Designing a nanobody against a RelE/ParE family toxin

The target is a RelE/ParE family toxin of a type II toxin-antitoxin system, from the bacterial candidate phyla. The site considered here spans helices and neighboring strands, with a mixture of charged, polar and hydrophobic side chains.

Target sequence: MTQYTGKDIYADSNFEKEINLFPDDIREEMYLLFSELSDYGFLEYPNAKKLSGTDLFEVRVNHNGAWRCIYAYTQNHIVLLSAFRKKTMRTPLREINICLQRLTNLKN

The binder is a 124-residue nanobody (VHH) that starts as: QVQLQESGGGLVQAGGSLRLSCTVSGRLLSRALLGWFRQAAGKGREFVAAMKWLANIIYHTDSVKGRFTISKDSAKNTMYLQMNSLKPEDTAVYYCAHDPLGRGYDEPSEYINWGQGTQVTVSS

Here is the predicted structure of the unmutated complex.
Amino acid sequence: MTQYTGKDIYADSNFEKEINLFPDDIREEMYLLFSELSDYGFLEYPNAKKLSGTDLFEVRVNHNGAWRCIYAYTQNHIVLLSAFRKKTMRTPLREINICLQRLTNLKN
Amino acid sequence: QVQLQESGGGLVQAGGSLRLSCTVSGRLLSRALLGWFRQAAGKGREFVAAMKWLANIIYHTDSVKGRFTISKDSAKNTMYLQMNSLKPEDTAVYYCAHDPLGRGYDEPSEYINWGQGTQVTVSS
């Protein structure tokens, strides 16, 4: 009997459209990271990090730009909230607020 | 060429549970999306849930949220739909389907390969 150590990943309805805008090679790297995130329940820096002052995390790919997917933990799952190309050193407050709003829609 | 086979349907009382299985044969691309759809008598195929096979990202329709859970067993090349708290309105033929490009999760027209379907009947 296999013991689960991972978590299911759900995504906001906007996530699919957002990540489909990524170049193919970047999107495939993200998919592999999501698989690892699901299997182990976490990712280690530099592949992911917590956003300071929030309960949000980002998956990180730094290949031909800075690419980010924001996620959070719920009680039972991981939820993917947004996908974007980062243009500054810090994630903008607007993006954080969008993710928090989307997180409410995915509760449970 | 991808082939799909559903199993696990049947008759169950309202409030009960069923687990559907979808066995996949053939090559799955990294973007591949596998979905569950259902068709009640006289209606079109309705999206239930889907997952990105490699990425493990899960989508579901609002009406089954909290009641149905999609999962996979990669070693068995099998996708599952655990259906709990079943209601008579869940009565339908359930299909699994495959979209190799994974461009949209809830559009039946994007799915290329379909299983034969398995009947789920929920009695009151």

Residues are numbered sequentially along each chain, not by an antibody scheme. Every structure and outcome here is a computed prediction, and none comes from an experiment. Each candidate makes one replacement in the incumbent, the best design so far. The first incumbent is the starting design, which cannot be placed on the target with confidence.

1. What happens when binder Ile57, in CDR2, is changed to Val? The replacement is predicted to impair binding and is dropped. Valine keeps isoleucine's branching but is one carbon smaller. Neither design has a reliable position on the target, so contacts cannot explain the loss.

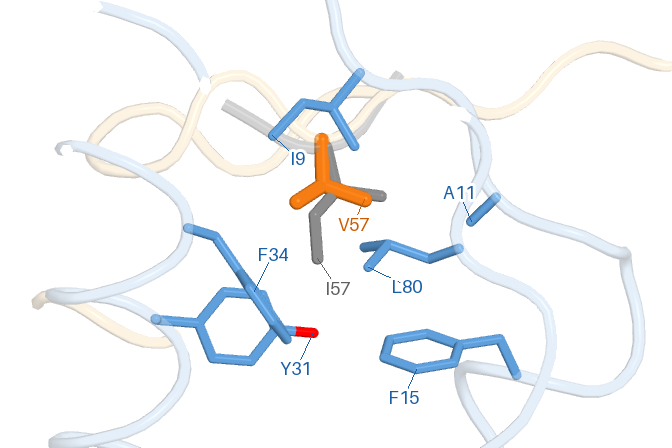
Ile57 to Val, with the old side chain in gray, the new one in orange and target residues, including Phe34 and Leu80, in blue. Each close-up shows one of several predicted models, with close polar atoms joined by dashes; the text follows the consensus of the predictions, so the two can differ.

2. How does Lys52 to Phe, in CDR2, fare? Predicted binding is about the same, and the starting design remains the incumbent. A flexible, positive side chain becomes an aromatic ring, but neither version docks convincingly enough to assign it contacts.

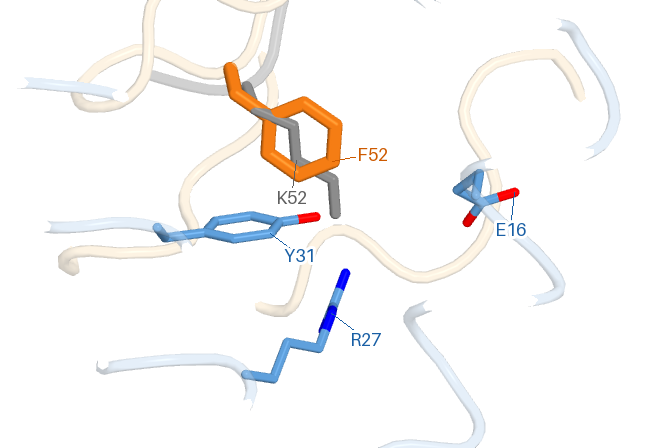
Lys52 to Phe, shown with target Glu16, Arg27 and Tyr31.

3. What does Arg103 to Tyr do in CDR3? It leaves predicted binding essentially unchanged and is not kept. The binder's placement is uncertain with either the charged arginine or the neutral ring, so little can be concluded about this position.

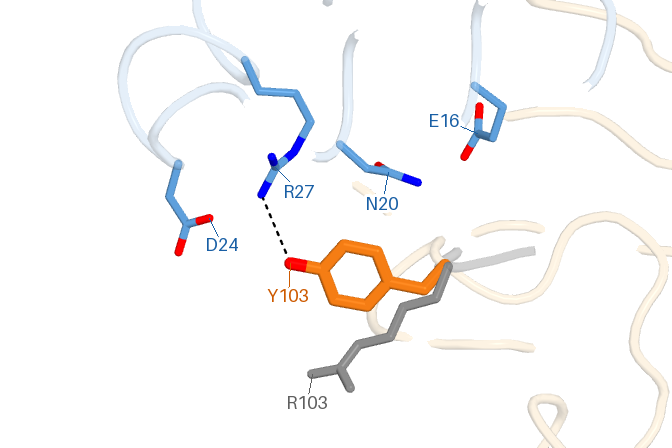
Arg103 to Tyr, shown with target Glu16, Asn20, Asp24 and Arg27.

4. What follows from Ile58 to Leu in CDR2? This candidate is predicted to improve binding and becomes the incumbent. The binder now takes a well-defined position, in which Leu58 rests against target Asp8 and Tyr10 and its backbone hydrogen-bonds to the backbone of target Ile9. Leucine is isoleucine's size but branches farther from the main chain, a shape that may fit better along this target strand.

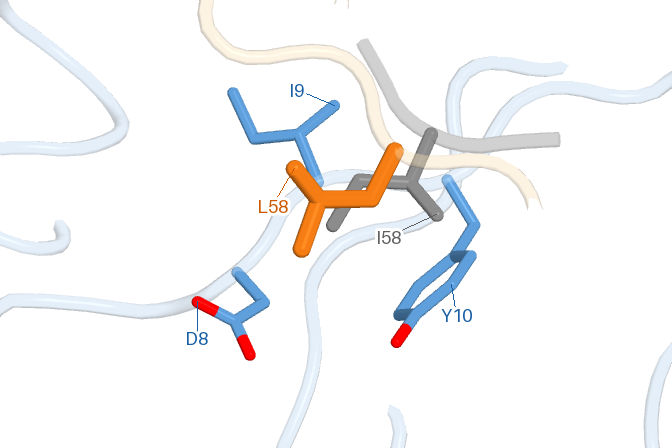
Ile58 to Leu, shown with target Asp8, Ile9 and Tyr10.

5. What is the effect of Leu29 to Ser in CDR1? Binding is predicted to improve, and Ser29 is carried forward with Leu58. Neither the old nor the new residue touches the target consistently, so contacts do not account for the gain. A small polar residue might alter how the loop sits, but that is conjecture.

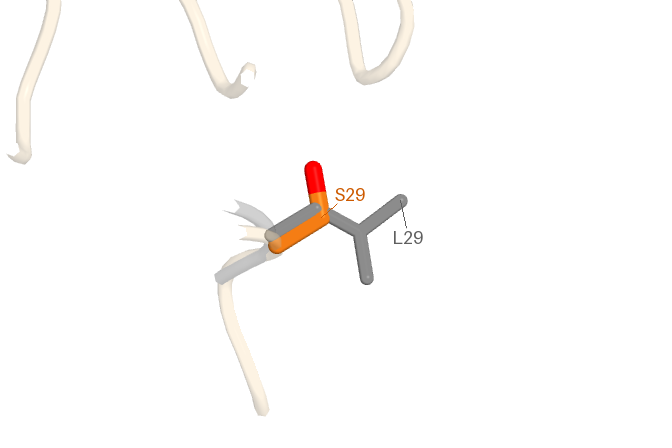
Leu29 to Ser, with no target residue close enough to be drawn.

6. How does the design respond to Ile57 to Lys in CDR2? The replacement is predicted to impair binding severely, and the incumbent stands. Ile57 lies against target Phe34 and Leu80, whereas the lysine candidate has no dependable placement. The likely cost is bringing a charge, which favors water, into a hydrophobic patch.

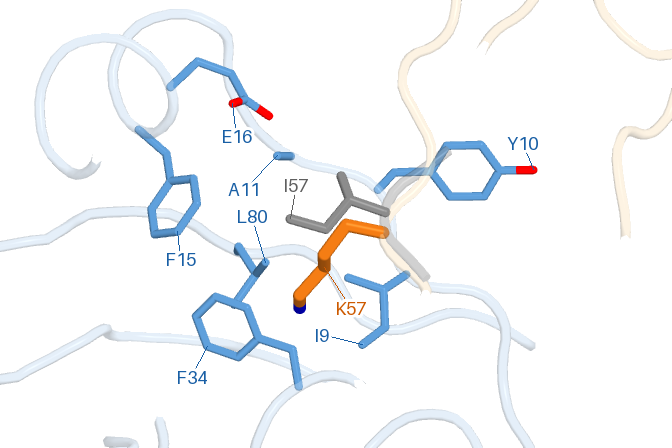
Ile57 to Lys, laid onto the earlier design's pose, with target residues including Phe15, Phe34 and Leu80.

7. What about Asn56 to Tyr in CDR2? It is predicted to impair binding greatly, so Asn56 stays. The asparagine sits against target Ser38, and with tyrosine the binder's position becomes uncertain. A large ring may not fit where the compact amide meets the target helix.

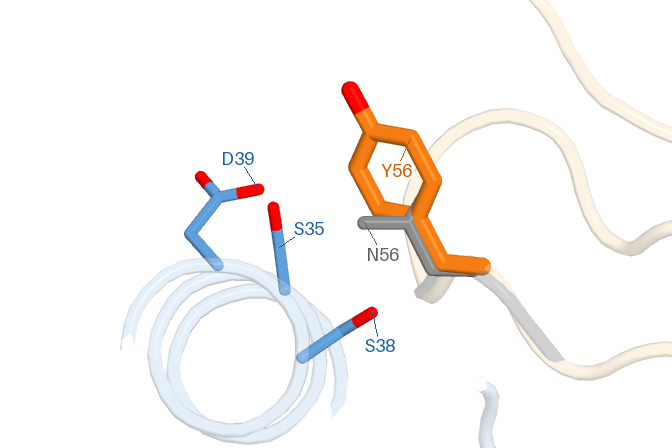
Asn56 to Tyr, shown with target Ser35, Ser38 and Asp39.

8. Where does Leu54 to Lys, in CDR2, lead? The candidate is set aside, as the replacement is predicted to impair binding sharply. Leu54 leans on target Tyr31 and Leu32 while its backbone hydrogen-bonds to target Ser35. With lysine, no trustworthy arrangement emerges. An unbranched chain with a charged tip probably covers that nonpolar surface poorly.

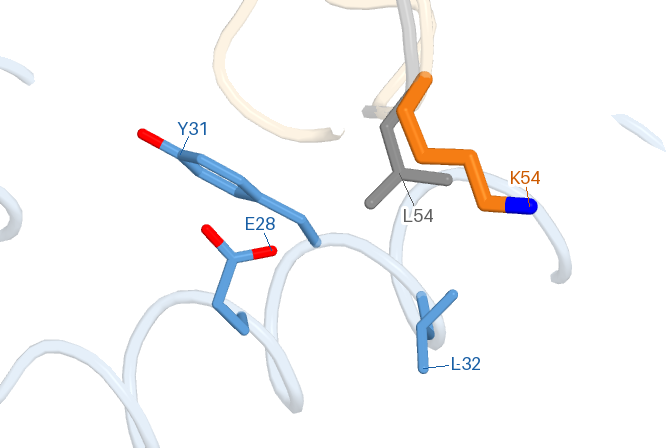
Leu54 to Lys, shown with target Glu28, Tyr31 and Leu32.

9. What comes of Ser30 to Arg in CDR1? It is predicted to improve binding, making this candidate the incumbent. Ser30 both touches and hydrogen-bonds to target Glu28, while Arg30 keeps the contact without the bond. Next door, binder Arg31 gains packing against target Asp24, Arg27 and Glu28. The benefit may come from this closer seating of the loop, helped by extra positive charge near acidic residues.

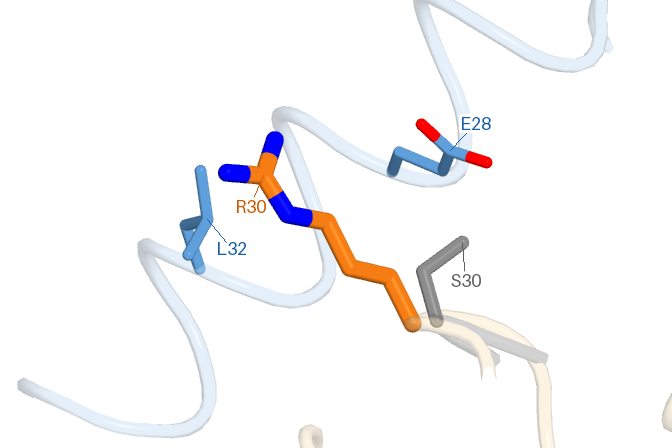
Ser30 to Arg, shown with target Glu28 and Leu32.

10. How does Tyr105 to Lys, in CDR3, compare with the incumbent? It is predicted to impair binding by a wide margin and is discarded. Tyr105 only grazes target Ser13 and Glu16, and Lys105 makes no lasting contact. Around target Arg27, binder Arg31 loses its packing, binder Leu101 loses its backbone hydrogen bond, and the like-charged binder Lys52 is no longer close. These wider changes suggest that the ring helps hold the loops in place.

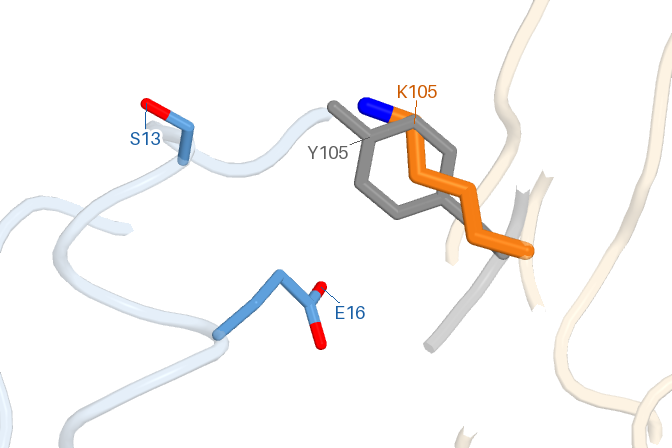
Tyr105 to Lys, shown with target Ser13 and Glu16.

11. What happens with Leu58 to Ser in CDR2? Serine is predicted to impair binding heavily, and leucine is retained. Leu58 lies against target Asp8 and Tyr10 and pairs with the backbone of target Ile9, but the serine candidate cannot be positioned reliably. Serine has the same backbone groups, so the pairing seems to need support from side-chain packing.

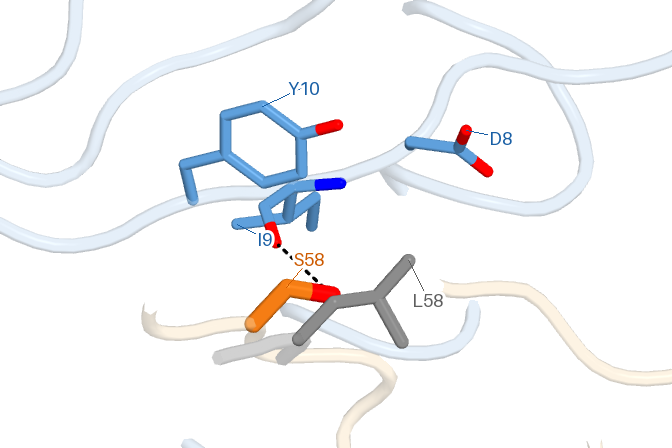
Leu58 to Ser, shown with target Asp8, Ile9 and Tyr10.

12. What does Ala55 to Gly do in CDR2? This replacement is predicted to impair binding strongly and is not adopted. Ala55 nestles against target Tyr31 and Phe34, and without its methyl group the binder has no settled placement. Glycine may both leave a gap beside those rings and loosen the loop.

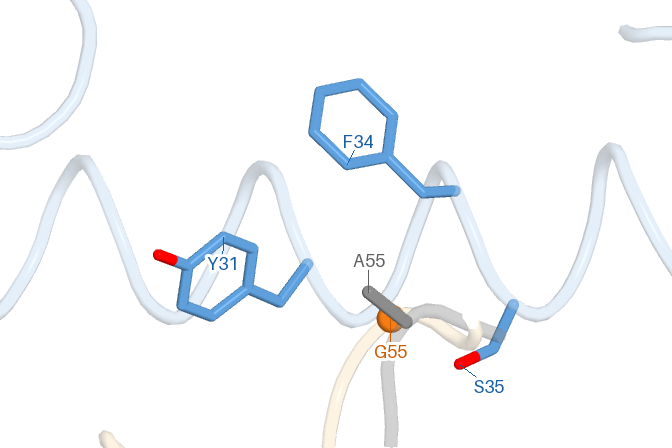
Ala55 to Gly, shown with target Tyr31, Phe34 and Ser35.

13. How does Leu58 to Trp, in CDR2, turn out? The incumbent holds, because tryptophan is predicted to impair binding severely. Leucine's fit along target Asp8, Ile9 and Tyr10 gives way to an uncertain complex. The bulky ring may keep the two backbones apart. Taken with isoleucine and serine, this suggests that both size and shape matter here.

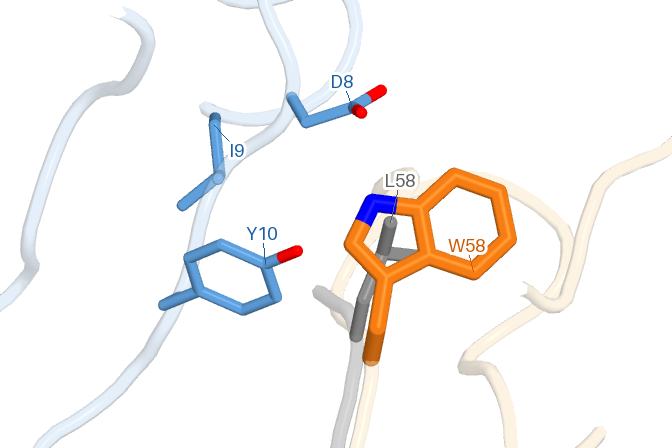
Leu58 to Trp, shown with target Asp8, Ile9 and Tyr10.

14. What about Leu101 to Arg in CDR3? Arginine is predicted to improve binding and joins Ser29, Arg30 and Leu58 in the incumbent. Old and new residues make the same backbone hydrogen bond to target Arg27. Elsewhere, binder Arg31 gains contact with target Tyr31, and binder His60 loses contact with target Tyr10. These shifts do not clearly explain the gain, though longer-range attraction to acidic residues such as target Asp24 could contribute.

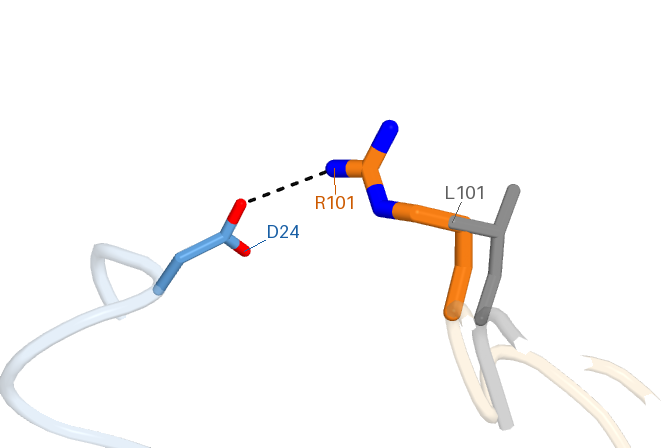
Leu101 to Arg, shown with target Asp24.

15. What is the effect of Ile57 to Met in CDR2? It is predicted to impair binding, so Ile57 remains. Methionine keeps isoleucine's contacts with target Phe34 and Leu80 and also reaches target Ile9, Phe15 and Tyr31. Touching more residues need not mean fitting better: the longer, more flexible chain may crowd the patch or cost more to hold still.

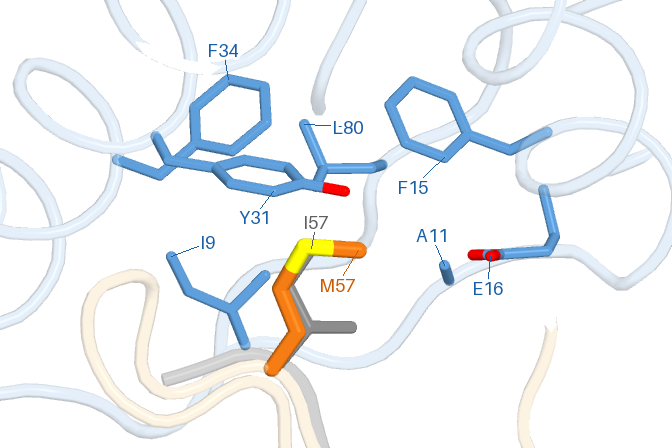
Ile57 to Met, shown with target residues including Ile9, Phe15, Tyr31, Phe34 and Leu80.

16. What follows from Leu54 to Tyr in CDR2? The replacement is predicted to impair binding greatly and is left behind. The backbone hydrogen bond to target Ser35 survives, but leucine's packing against target Tyr31, Leu32 and Ser35 disappears. A new contact between binder Lys52 and target Tyr31 does not compensate. As with lysine, the inference is that this surface prefers a compact aliphatic partner.

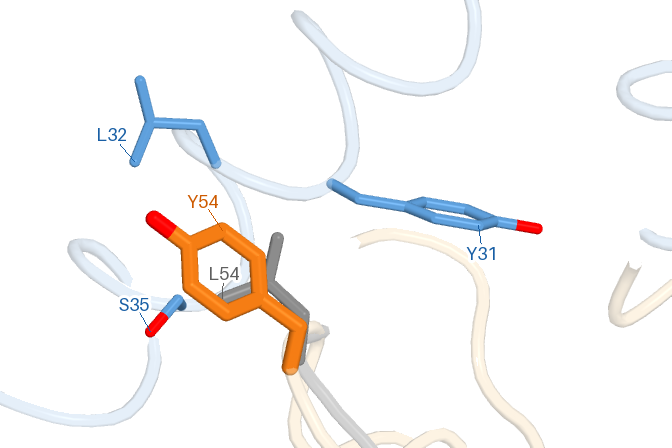
Leu54 to Tyr, shown with target Tyr31, Leu32 and Ser35.

17. How does Ala55 to Met, in CDR2, fare? Methionine is predicted to impair binding sharply, leaving the incumbent unchanged. Alanine fits against target Tyr31 and Phe34, whereas the methionine candidate finds no convincing position. Since glycine also does poorly, the space appears to suit a methyl group and little more.

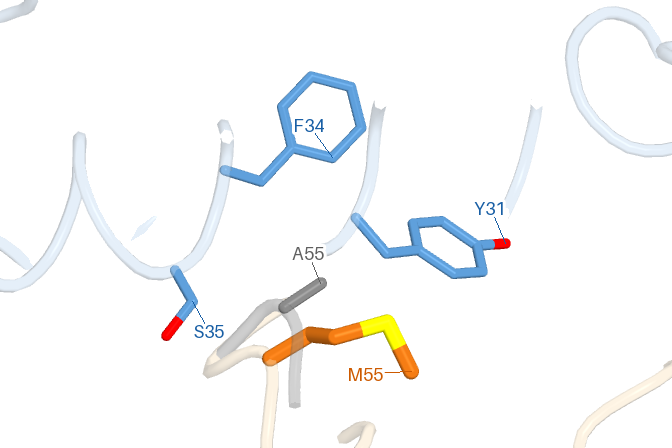
Ala55 to Met, shown with target Tyr31, Phe34 and Ser35.

The best design overall is candidate 14, which carries Leu29 to Ser, Ser30 to Arg, Ile58 to Leu and Leu101 to Arg. It is predicted to bind far better than the starting design, and its interface is modelled with confidence.

Final sequence: QVQLQESGGGLVQAGGSLRLSCTVSGRLSRRALLGWFRQAAGKGREFVAAMKWLANILYHTDSVKGRFTISKDSAKNTMYLQMNSLKPEDTAVYYCAHDPRGRGYDEPSEYINWGQGTQVTVSS

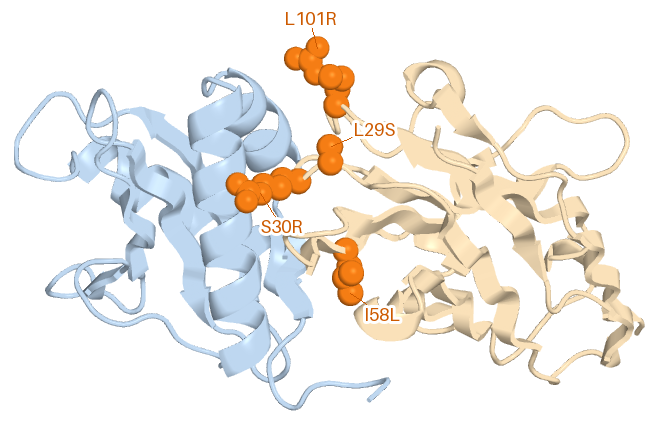
The whole final complex, with the target in pale blue, the binder in pale orange and the side chains that differ from the start as orange spheres.

What, then, does this target want from a binder? The predictions favor a closely fitted CDR2. Binder position 54 suits leucine against target Tyr31, Leu32 and Ser35, and position 55 suits alanine against target Tyr31 and Phe34. The compact Asn56 meets target Ser38, and the branched, hydrophobic Ile57 covers target Phe34 and Leu80. At position 58, leucine packs against target Asp8 and Tyr10 while its backbone pairs with target Ile9.

Around that core, the predictions favor arginine at binder positions 30 and 101, serine over leucine at 29, and tyrosine over lysine at 105, where the ring rests on target Glu16 in the final model. Positive side chains face the target's acids: binder Arg31 forms salt bridges with target Asp24 and Glu28, binder Arg103 with target Asp24, and binder Lys52 with target Glu16. All of these also lie near the like-charged target Arg27, and their individual worth in this interface is untested. Hydrogen bonds link binder Tyr59 to target Glu16 and the CDR3 backbone to target Asn20 and Arg27.

The predictions disfavor lysine at the hydrophobic binder positions 54 and 57, large rings at 54, 56 and 58, and either shrinking or lengthening the side chains at 55, 57 and 58.